# Fitting an antibody to a PadR-family transcriptional regulator

How do you grip a surface where greasy side chains sit among negative charges? That is the problem posed by this site on a bacterial PadR-family transcriptional regulator. Its helices, strands and loops present tryptophans, prolines and other nonpolar residues alongside several glutamates. A binder has to cover the nonpolar parts while leaving the carboxylates either water or a polar partner.

The target sequence: MPPKRDRLHGTLDALILKTLTWGPRHGYAISRWLRETSGDAIVVEEGSLYPALYRLEREGWIAAEWGITELERRARFYVLTPAGRRQLADEVEGFQRFVAAVSPILLAN

The starting antibody Fv: VH: QVQLVQSGAEVKKPGASVKVSCKAFGYTFTLYLTHWVRQAPGQGLEWVGWILPKKGYTNYAQKFQGRVTMTRDTSISTAYMELSRLRSDDTAVYYCARSTLFSGWFNIWGQGTMVTVSS VL: DIQMTQSPSSVSASVGDRVTIACRASESIFSRLNWYQQRPGKAPQLLIYAASKLHSGVPSRFSGSGSGTDFTLTINSLQPEDFATYYCQQAWYLPYTFGGGTKLEIK

Predicted starting complex, target first:
């Protein structure tokens, strides 16, 4: 079986999946949430965002749905699928193990 | 008129299940989220979850995970919430409410359905 | 979960008074804070969304302010119909959570 890391391209893909755990979002809302939550540390350009969304959709981890925005316009929203929830859980577990391993070293006084 | 109309009051015994319906009027049901929010007598409001009706995606508050099931019938623009293994502290008025997919504010509410759980 | 704390839990006031209700979030919710009014025996009704925006049909005597963790609802010149319970609600993280409510009673 291929490693999970090879099937989920980089930290951006995991962050997108996580963002969608809080509900459907159109693409701009995903990038805005990442920027605001990270204090402007994570700024995702359109050229990085939409290829990632395309990959995640092809993997079946997110799905596109039509809905009405708060401005009363139809827009394409992304929703986290059950497969995407499982993939995100695996990524979070791996990240937690990594942090547990390195935190005693980096945070030692 | 944009409105949500809910099924009538229910009285249940502990351990039973209840299924509340919520029929949407005056808007395209599949383009909005339908939420469920409950209020125990004399208490505040508690969000239970939402359903996105077109494909039936759901999100439940963890407190209700495993006991709540939200479904819909798009042909009659109706959402359902089923709560199983009822306890006395599930006694509450259950509301359905509408939001757009991202806004997170509930501008249309059903009239509420009282569910009483007593031995 | 984000805890929402409202204060006061109740307030007595007279018609014509100015009332301020506070709502605090346990972590930043930016401006994703909504206010609802609930009359006895009725469903809640949206008053204010996005911290400060009046919902359609809400009288201008209602106003909201704040961002981050601290928010207020202000009612200028209370009217008889304003005696109800008010709830704040955050819309930043799931589960959505509500404040405990503020009951506004006639003096």
């Amino acid at each position: 079986m291929p490693p999970k890391r090879d099937r989920l391209h980089g930290t951006l893909d995991a962050l997108i999946l996580k963002t969608l755990t809080w509900g459907p979002r159109h693409g701009y809302a995903i990038s805005r949430w990442l920027r605001e939550t990270s204090g402007d540390a994570i700024v995702v350009e359109e050229g990085s965002l939409y290829p990632a969304l395309y990959r995640l959709e092809r993997e079946g981890w997110i799905a596109a749905e039509w809905g009405i925005t708060e401005l009363e316009r139809r827009a394409r929203f992304y929703v986290l699928t059950p497969a995407g929830r499982r993939q995100l859980a695996d990524e979070v577990e791996g990240f937690q193990r990594f942090v547990a391993a390195v935190s005693p070293i980096l945070l030692a006084n | 008129q944009v409105q949500l109309v809910q099924s009538g009051a229910e009285v249940k015994k502990p351990g039973a299940s209840v299924k509340v319906s919520c029929k949407a009027f005056g808007y395209t049901f599949t383009l909005y989220l339908t939420h469920w929010v409950r209020q125990a007598p004399g208490q505040g409001l508690e969000w239970v979850g939402w359903i996105l009706p077109k494909k039936g995606y759901t999100n439940y508050a963890q407190k209700f995970q495993g006991r709540v099931t939200m479904t819909r019938d798009t042909s009659i623009s109706t959402a359902y919430m089923e709560l199983s293994r009822l306890r006395s502290d599930d006694t509450a008025v259950y509301y359905c409410a509408r939001s757009t997919l991202f806004s997170g504010w509930f501008n249309i509410w059903g009239q509420g359905t009282m569910v009483t759980v007593s031995s | 979960d984000i805890q929402m704390t409202q204060s006061p839990s109740s307030v007595s006031a007279s018609v014509g008074d100015r009332v301020t209700i506070a709502c605090r979030a346990s972590e930043s919710i930016f401006s994703r804070l909504n206010w609802y009014q609930q009359r006895p025996g009725k469903a809640p009704q949206l008053l204010i969304y996005a911290a400060s925006k009046l919902h359609s049909g809400v009288p201008s005597r209602f106003s909201g302010s704040g961002s981050g963790t601290d928010f207020t609802l202000t009612i200028n010149s209370l009217q008889p119909e304003d005696f109800a319970t008010y709830y704040c609600q955050q819309a930043w993280y799931l589960p959505y959570t509500f404040g405990g409510g503020t009951k506004l009673e006639i003096k």

Heavy-chain residues carry the prefix H: and light-chain residues L:, while residues without a prefix belong to the target. Numbering is sequential along each chain, not by an antibody scheme. Each design is made from, and compared with, the best one so far, called the template. All structures and outcomes here are computed predictions, and none has been checked by experiment.

1. Would H:T100→Y be worth keeping for binding? Prediction: yes, binding improves with it. In CDR-H3, the threonine rests against target I68 and T69. Tyrosine keeps those contacts, reaches on to E70 and E72, and forms a hydrogen bond with E72. The gain probably comes from the broad ring covering more of this strand and loop, with a hydroxyl that sits comfortably among acids. This design becomes the template.

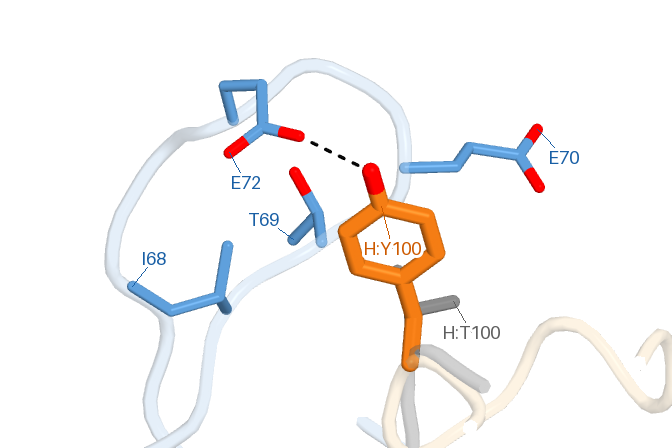
H:T100→Y beside target I68, T69, E70 and E72, with the old side chain in gray, the new one in orange and target residues in blue. Only one of the repeated predictions is pictured each time, with dashes for its possible hydrogen bonds; some don't hold up in repeat predictions, and the text doesn't count them.

2. Does H:K55→Y + L:L94→M bind less or more avidly than the template? Prediction: far less avidly. In the template, H:K55 in CDR-H2 forms a salt bridge with target E65, and L:L94 in CDR-L3 lies against W22. The variant cannot be placed reliably on the target, so its contacts are unknown. Trading a positive charge for a bulky ring may hurt, as may trading leucine for the more flexible methionine, but the two effects cannot be separated. The template stays.

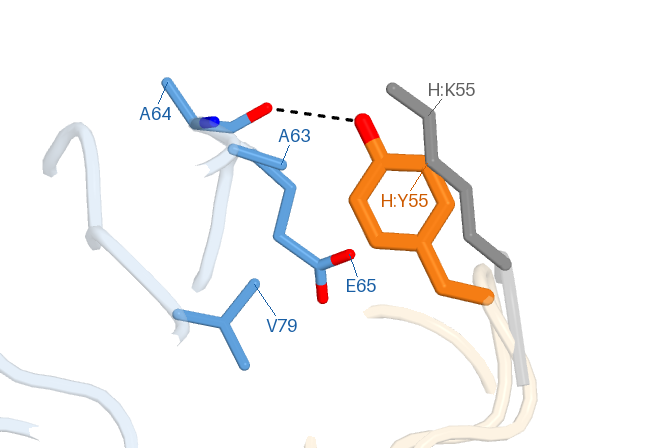
H:K55→Y with target A63, A64, E65 and V79.

3. What does H:Y100→N + L:L94→Y do to affinity for the target? Prediction: it lowers it sharply. Asparagine removes the ring that spans target I68, T69, E70 and E72, while tyrosine puts a larger group where leucine meets W22. No dependable bound arrangement emerges. Lost coverage in the heavy chain and crowding in the light chain are both plausible causes, and neither change is kept.

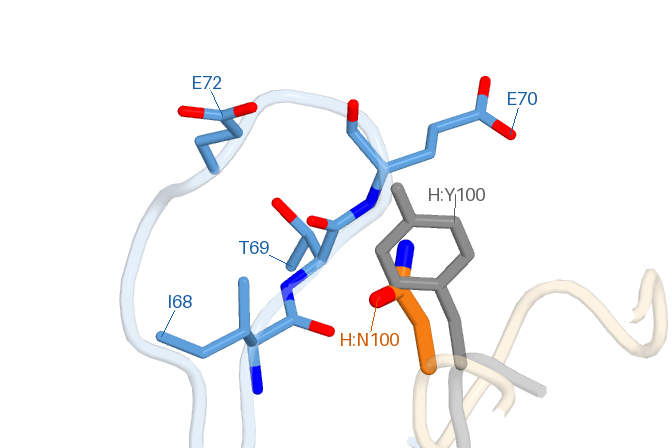
H:Y100→N with target I68, T69, E70 and E72.

4. If H:S103→N + L:Y93→T were adopted, would binding benefit? Prediction: no, binding declines. H:S103 in CDR-H3 has no consistent partner at this stage, and asparagine only grazes target E70. In CDR-L3, L:Y93 lies against the helical tryptophans W22 and W33, whereas the shorter threonine reaches only W22. It is tempting to blame the missing W33 contact, but the larger side chain at H:103 could equally be responsible. The template is unchanged.

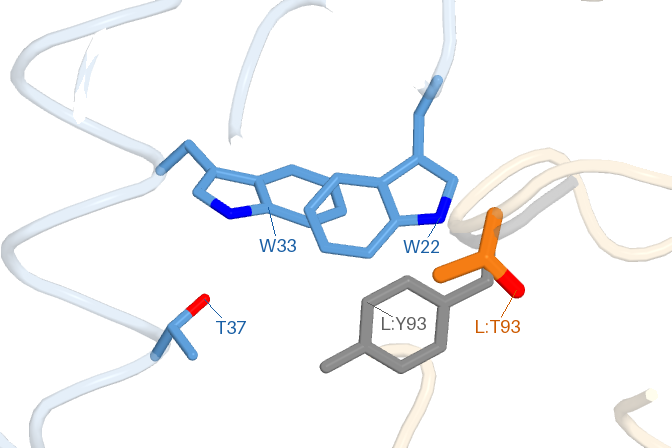
L:Y93→T with target W22, W33 and T37.

5. Does the H:L31→N variant hold the target less or more tightly? Prediction: much less tightly. This CDR-H1 leucine lies along the target strand at W66, G67 and I68, and its backbone forms a hydrogen bond with the backbone of I68. With asparagine, which is similar in size but polar, the model finds no convincing way to dock the antibody. A reasonable inference is that the nonpolar side chain seats the loop and shelters that backbone bond from water. Leucine stays.

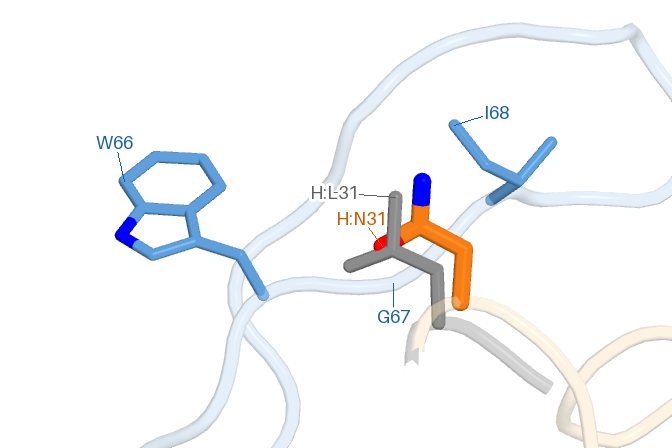
H:L31→N with target W66, G67 and I68.

6. How does H:Y100→V + L:L94→Y affect affinity? Prediction: it falls steeply. Valine is too short to match the tyrosine's reach toward target E70 and E72, and the leucine against W22 again gives way to a ring. The complex is too uncertain to read new contacts from. Sharing L:L94→Y with design 3 makes that change a suspect, but both designs also remove the ring at H:100, so neither isolates the cause. Both changes are dropped.

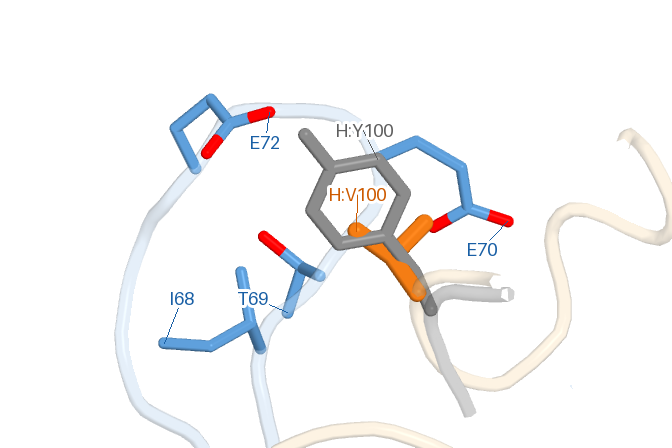
H:Y100→V with target I68, T69, E70 and E72.

7. Is L:Y93→M worth adopting? Prediction: not especially, as binding barely changes. Methionine keeps the tyrosine's contact with target W22 and gives up W33. That contact with W33 therefore looks dispensable, which suggests that the decline in design 4 comes from H:S103→N or from some other property of threonine. The template keeps its tyrosine.

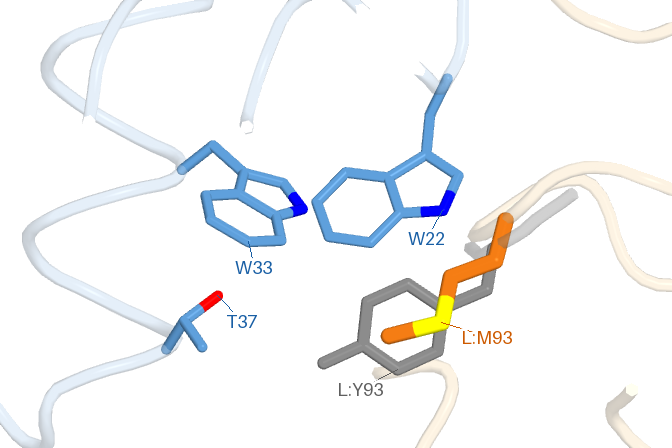
L:Y93→M with target W22, W33 and T37.

8. Does H:Y57→F bind less or more avidly than the template? Prediction: about equally avidly. This CDR-H2 tyrosine sits against target E65, V79, T81 and P82. Phenylalanine covers nearly the same patch, picking up A63 and letting go of P82. The ring seems to do the work here, with little help from the hydroxyl. The change is not carried forward.

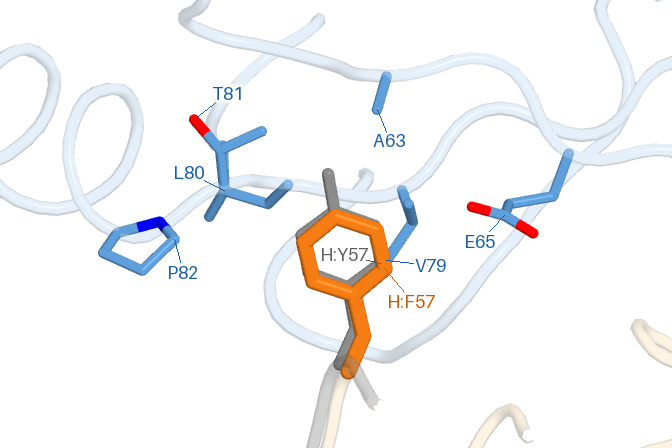
H:Y57→F with target A63, E65, V79, T81 and P82.

9. What does H:F102→D + L:F30→I do to affinity? Prediction: it raises it. In CDR-H3, H:F102 leans on target R25 and A29, while the aspartate contacts F77 and sits close to E70. In CDR-L1, L:F30 rests on E36, which isoleucine only brushes. The contacts do not explain the gain, since neighbouring negative charges should repel, and neither change can be credited alone. Both enter the template.

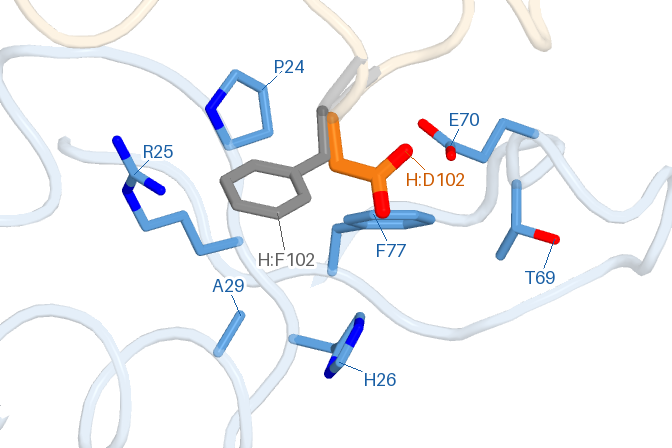
H:F102→D with nearby target residues, including R25, A29, E70 and F77.

10. Would H:K55→S + H:L101→Y be worth keeping? Prediction: yes, binding improves. In the current template, H:K55 lies against target E65 without its earlier salt bridge, and serine makes a hydrogen bond there instead. In CDR-H3, H:Y101 retains the leucine's contacts with P24, G67 and F77, adding a hydrogen bond to E65 and a backbone-to-backbone bond with I68. Nearby, H:Y57 loses touch with E65. Better polar pairing along the target strand probably explains the gain, though the share of each change is unknown. This is the new template.

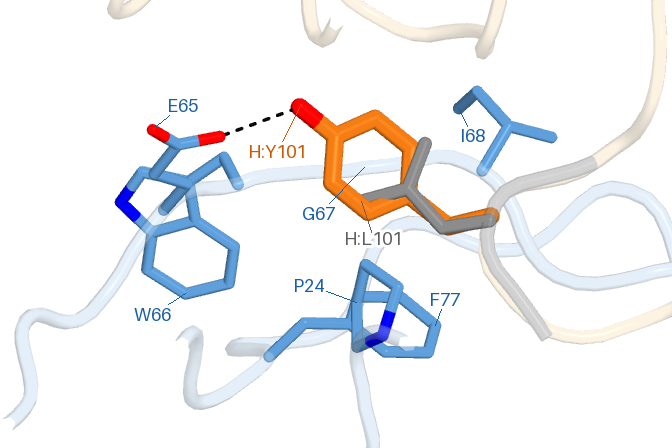
H:L101→Y with target P24, E65, W66, G67, I68 and F77.

11. Does H:Y100→R + H:S103→I bind less or more tightly? Prediction: less tightly. Arginine covers the same residues as tyrosine, forming a salt bridge with target E72 and a hydrogen bond to the backbone of T69. Elsewhere, H:L31 gains contact with R74, H:Y32 bonds to E72, and H:Y101 settles against E65. Isoleucine touches E70, as the template's serine now does, but H:W105 loses both its packing and its hydrogen bond with E70. That loss may outweigh all the additions, a reminder that an attractive salt bridge need not make a better design. Neither change is kept.

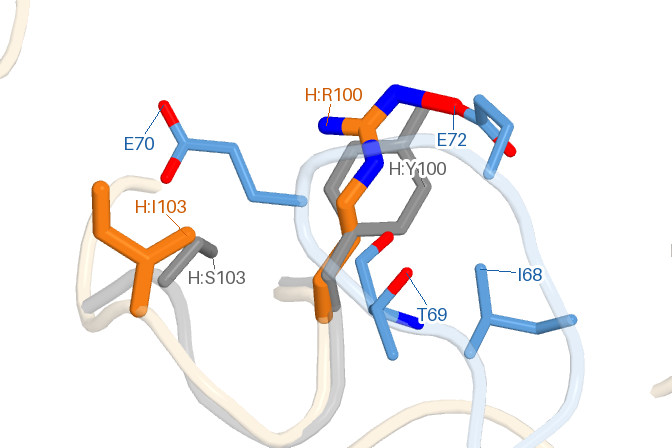
H:Y100→R + H:S103→I with target I68, T69, E70 and E72.

12. What happens to affinity with H:T30→N? Prediction: it stays about the same. Threonine and asparagine both make only glancing contact with target W66. This CDR-H1 position appears to lie at the rim of the interface, where swapping small polar residues matters little. The template keeps threonine.

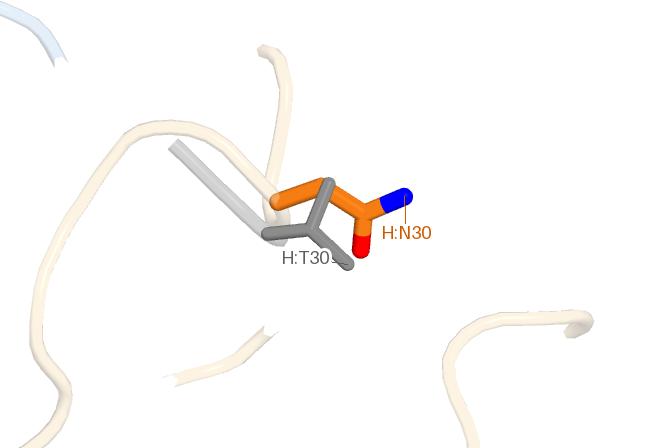
H:T30→N, with no target residue near enough to be drawn.

13. If H:Y32→V + H:Y100→F were adopted, would binding gain anything? Prediction: not really, it hardly moves. Phenylalanine still covers target I68, T69, E70 and E72, but cannot make the hydrogen bond to E72. In CDR-H1, valine only skims I68 where tyrosine rests on it, and H:L33 loses contact with P24. Unless the two changes offset each other, the ring at H:100 matters more than its hydroxyl, and H:32 can be smaller. The template is retained.

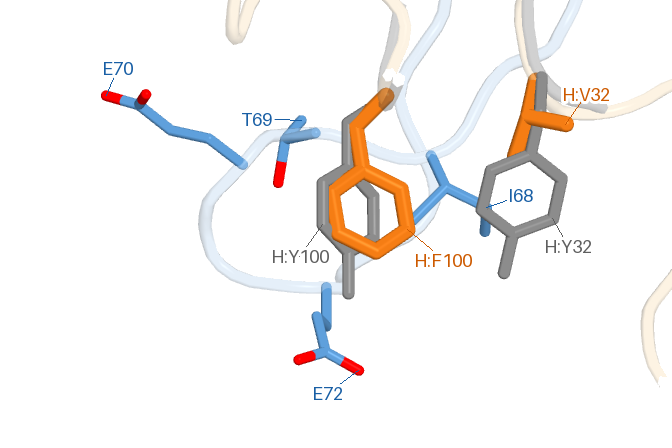
H:Y32→V + H:Y100→F with target I68, T69, E70 and E72.

14. Is L:Y93→L + L:L94→S a less or more avid binder than the template? Prediction: about equally avid. Leucine at L:93 keeps target W22 and loses W33, much as methionine does. Serine at L:94 scarcely reaches W22, and H:W50 loses its contact with P24. Close packing by L:94 thus seems optional, so any harm from methionine or tyrosine there would more likely reflect their length or bulk. These changes are not taken up.

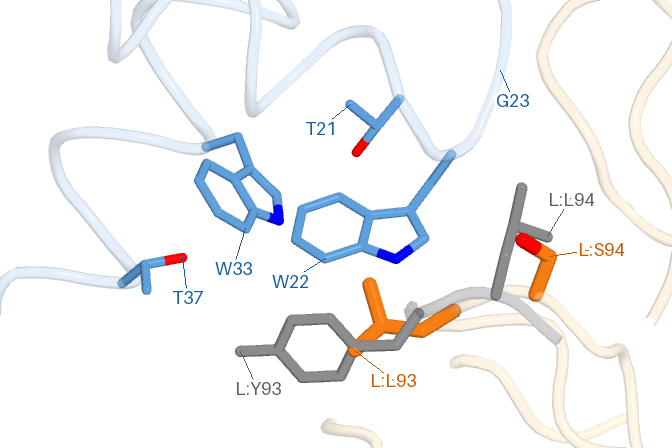
L:Y93→L + L:L94→S with target T21, W22, G23, W33 and T37.

15. What does H:S103→K do to affinity for the target? Prediction: it lowers it. Lysine lies against target E70 just as serine does, but forms no salt bridge despite its charge. H:Y32 gains a hydrogen bond to E72, while H:W105 loses its bond to E70, echoing design 11. Every design with a larger residue at H:103 fares worse, and this one isolates the effect. A small side chain probably lets CDR-H3 sit properly against the target loop. Serine stays.

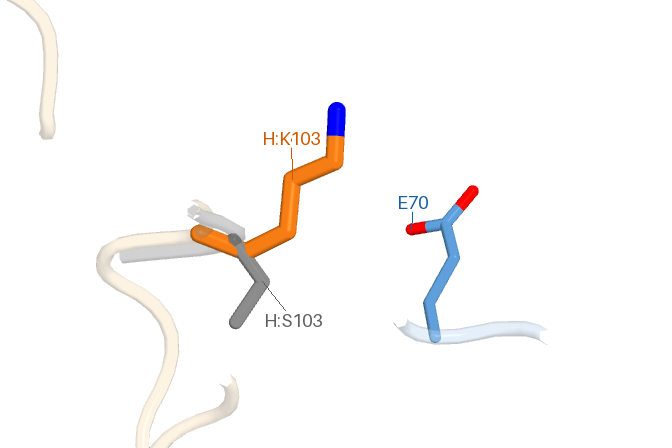
H:S103→K with target E70.

The best overall is design 10, which carries H:K55→S + H:T100→Y + H:L101→Y + H:F102→D + L:F30→I. It is predicted to bind far better than the starting antibody, and its interface is modelled with confidence.

Its sequence: VH: QVQLVQSGAEVKKPGASVKVSCKAFGYTFTLYLTHWVRQAPGQGLEWVGWILPKSGYTNYAQKFQGRVTMTRDTSISTAYMELSRLRSDDTAVYYCARSYYDSGWFNIWGQGTMVTVSS VL: DIQMTQSPSSVSASVGDRVTIACRASESIISRLNWYQQRPGKAPQLLIYAASKLHSGVPSRFSGSGSGTDFTLTINSLQPEDFATYYCQQAWYLPYTFGGGTKLEIK

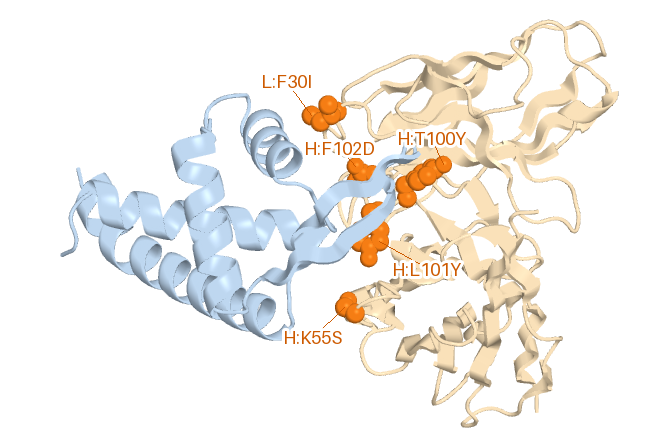
The whole final complex, with the target in pale blue, the antibody in pale orange and the side chains that differ from the start as orange spheres.

So what does this target want from a binder? The predictions favor a heavy chain that lies along the stretch from E65 to E72, combining nonpolar cover with hydrogen bonds. That means leucine at H:31 against W66, G67 and I68, and an aromatic ring at H:100, where the hydroxyl appears optional. Serine at H:55 and tyrosine at H:101 are favored together, both bonding to E65. Aspartate at H:102 and isoleucine at L:30 are also favored as a pair, for reasons the contacts leave unclear. A small serine at H:103 seems to leave H:W105 free to engage E70.

The predictions allow more freedom elsewhere. Either tyrosine or phenylalanine serves at H:57 over V79 and T81, and H:30 and H:32 tolerate the replacements tried. Against W22, L:93 accepts tyrosine, methionine or leucine, the last alongside serine at L:94. They argue against a polar replacement at H:31 and a larger residue at H:103. Less certainly, because these changes come in pairs, they also disfavor short side chains at H:100, tyrosine at H:55 and longer side chains at L:94. Although the site is rich in glutamate, neither design that adds a lysine or arginine is predicted to bind better, and the favored partners for E65, E70 and E72 are neutral hydrogen-bond donors that fit the space.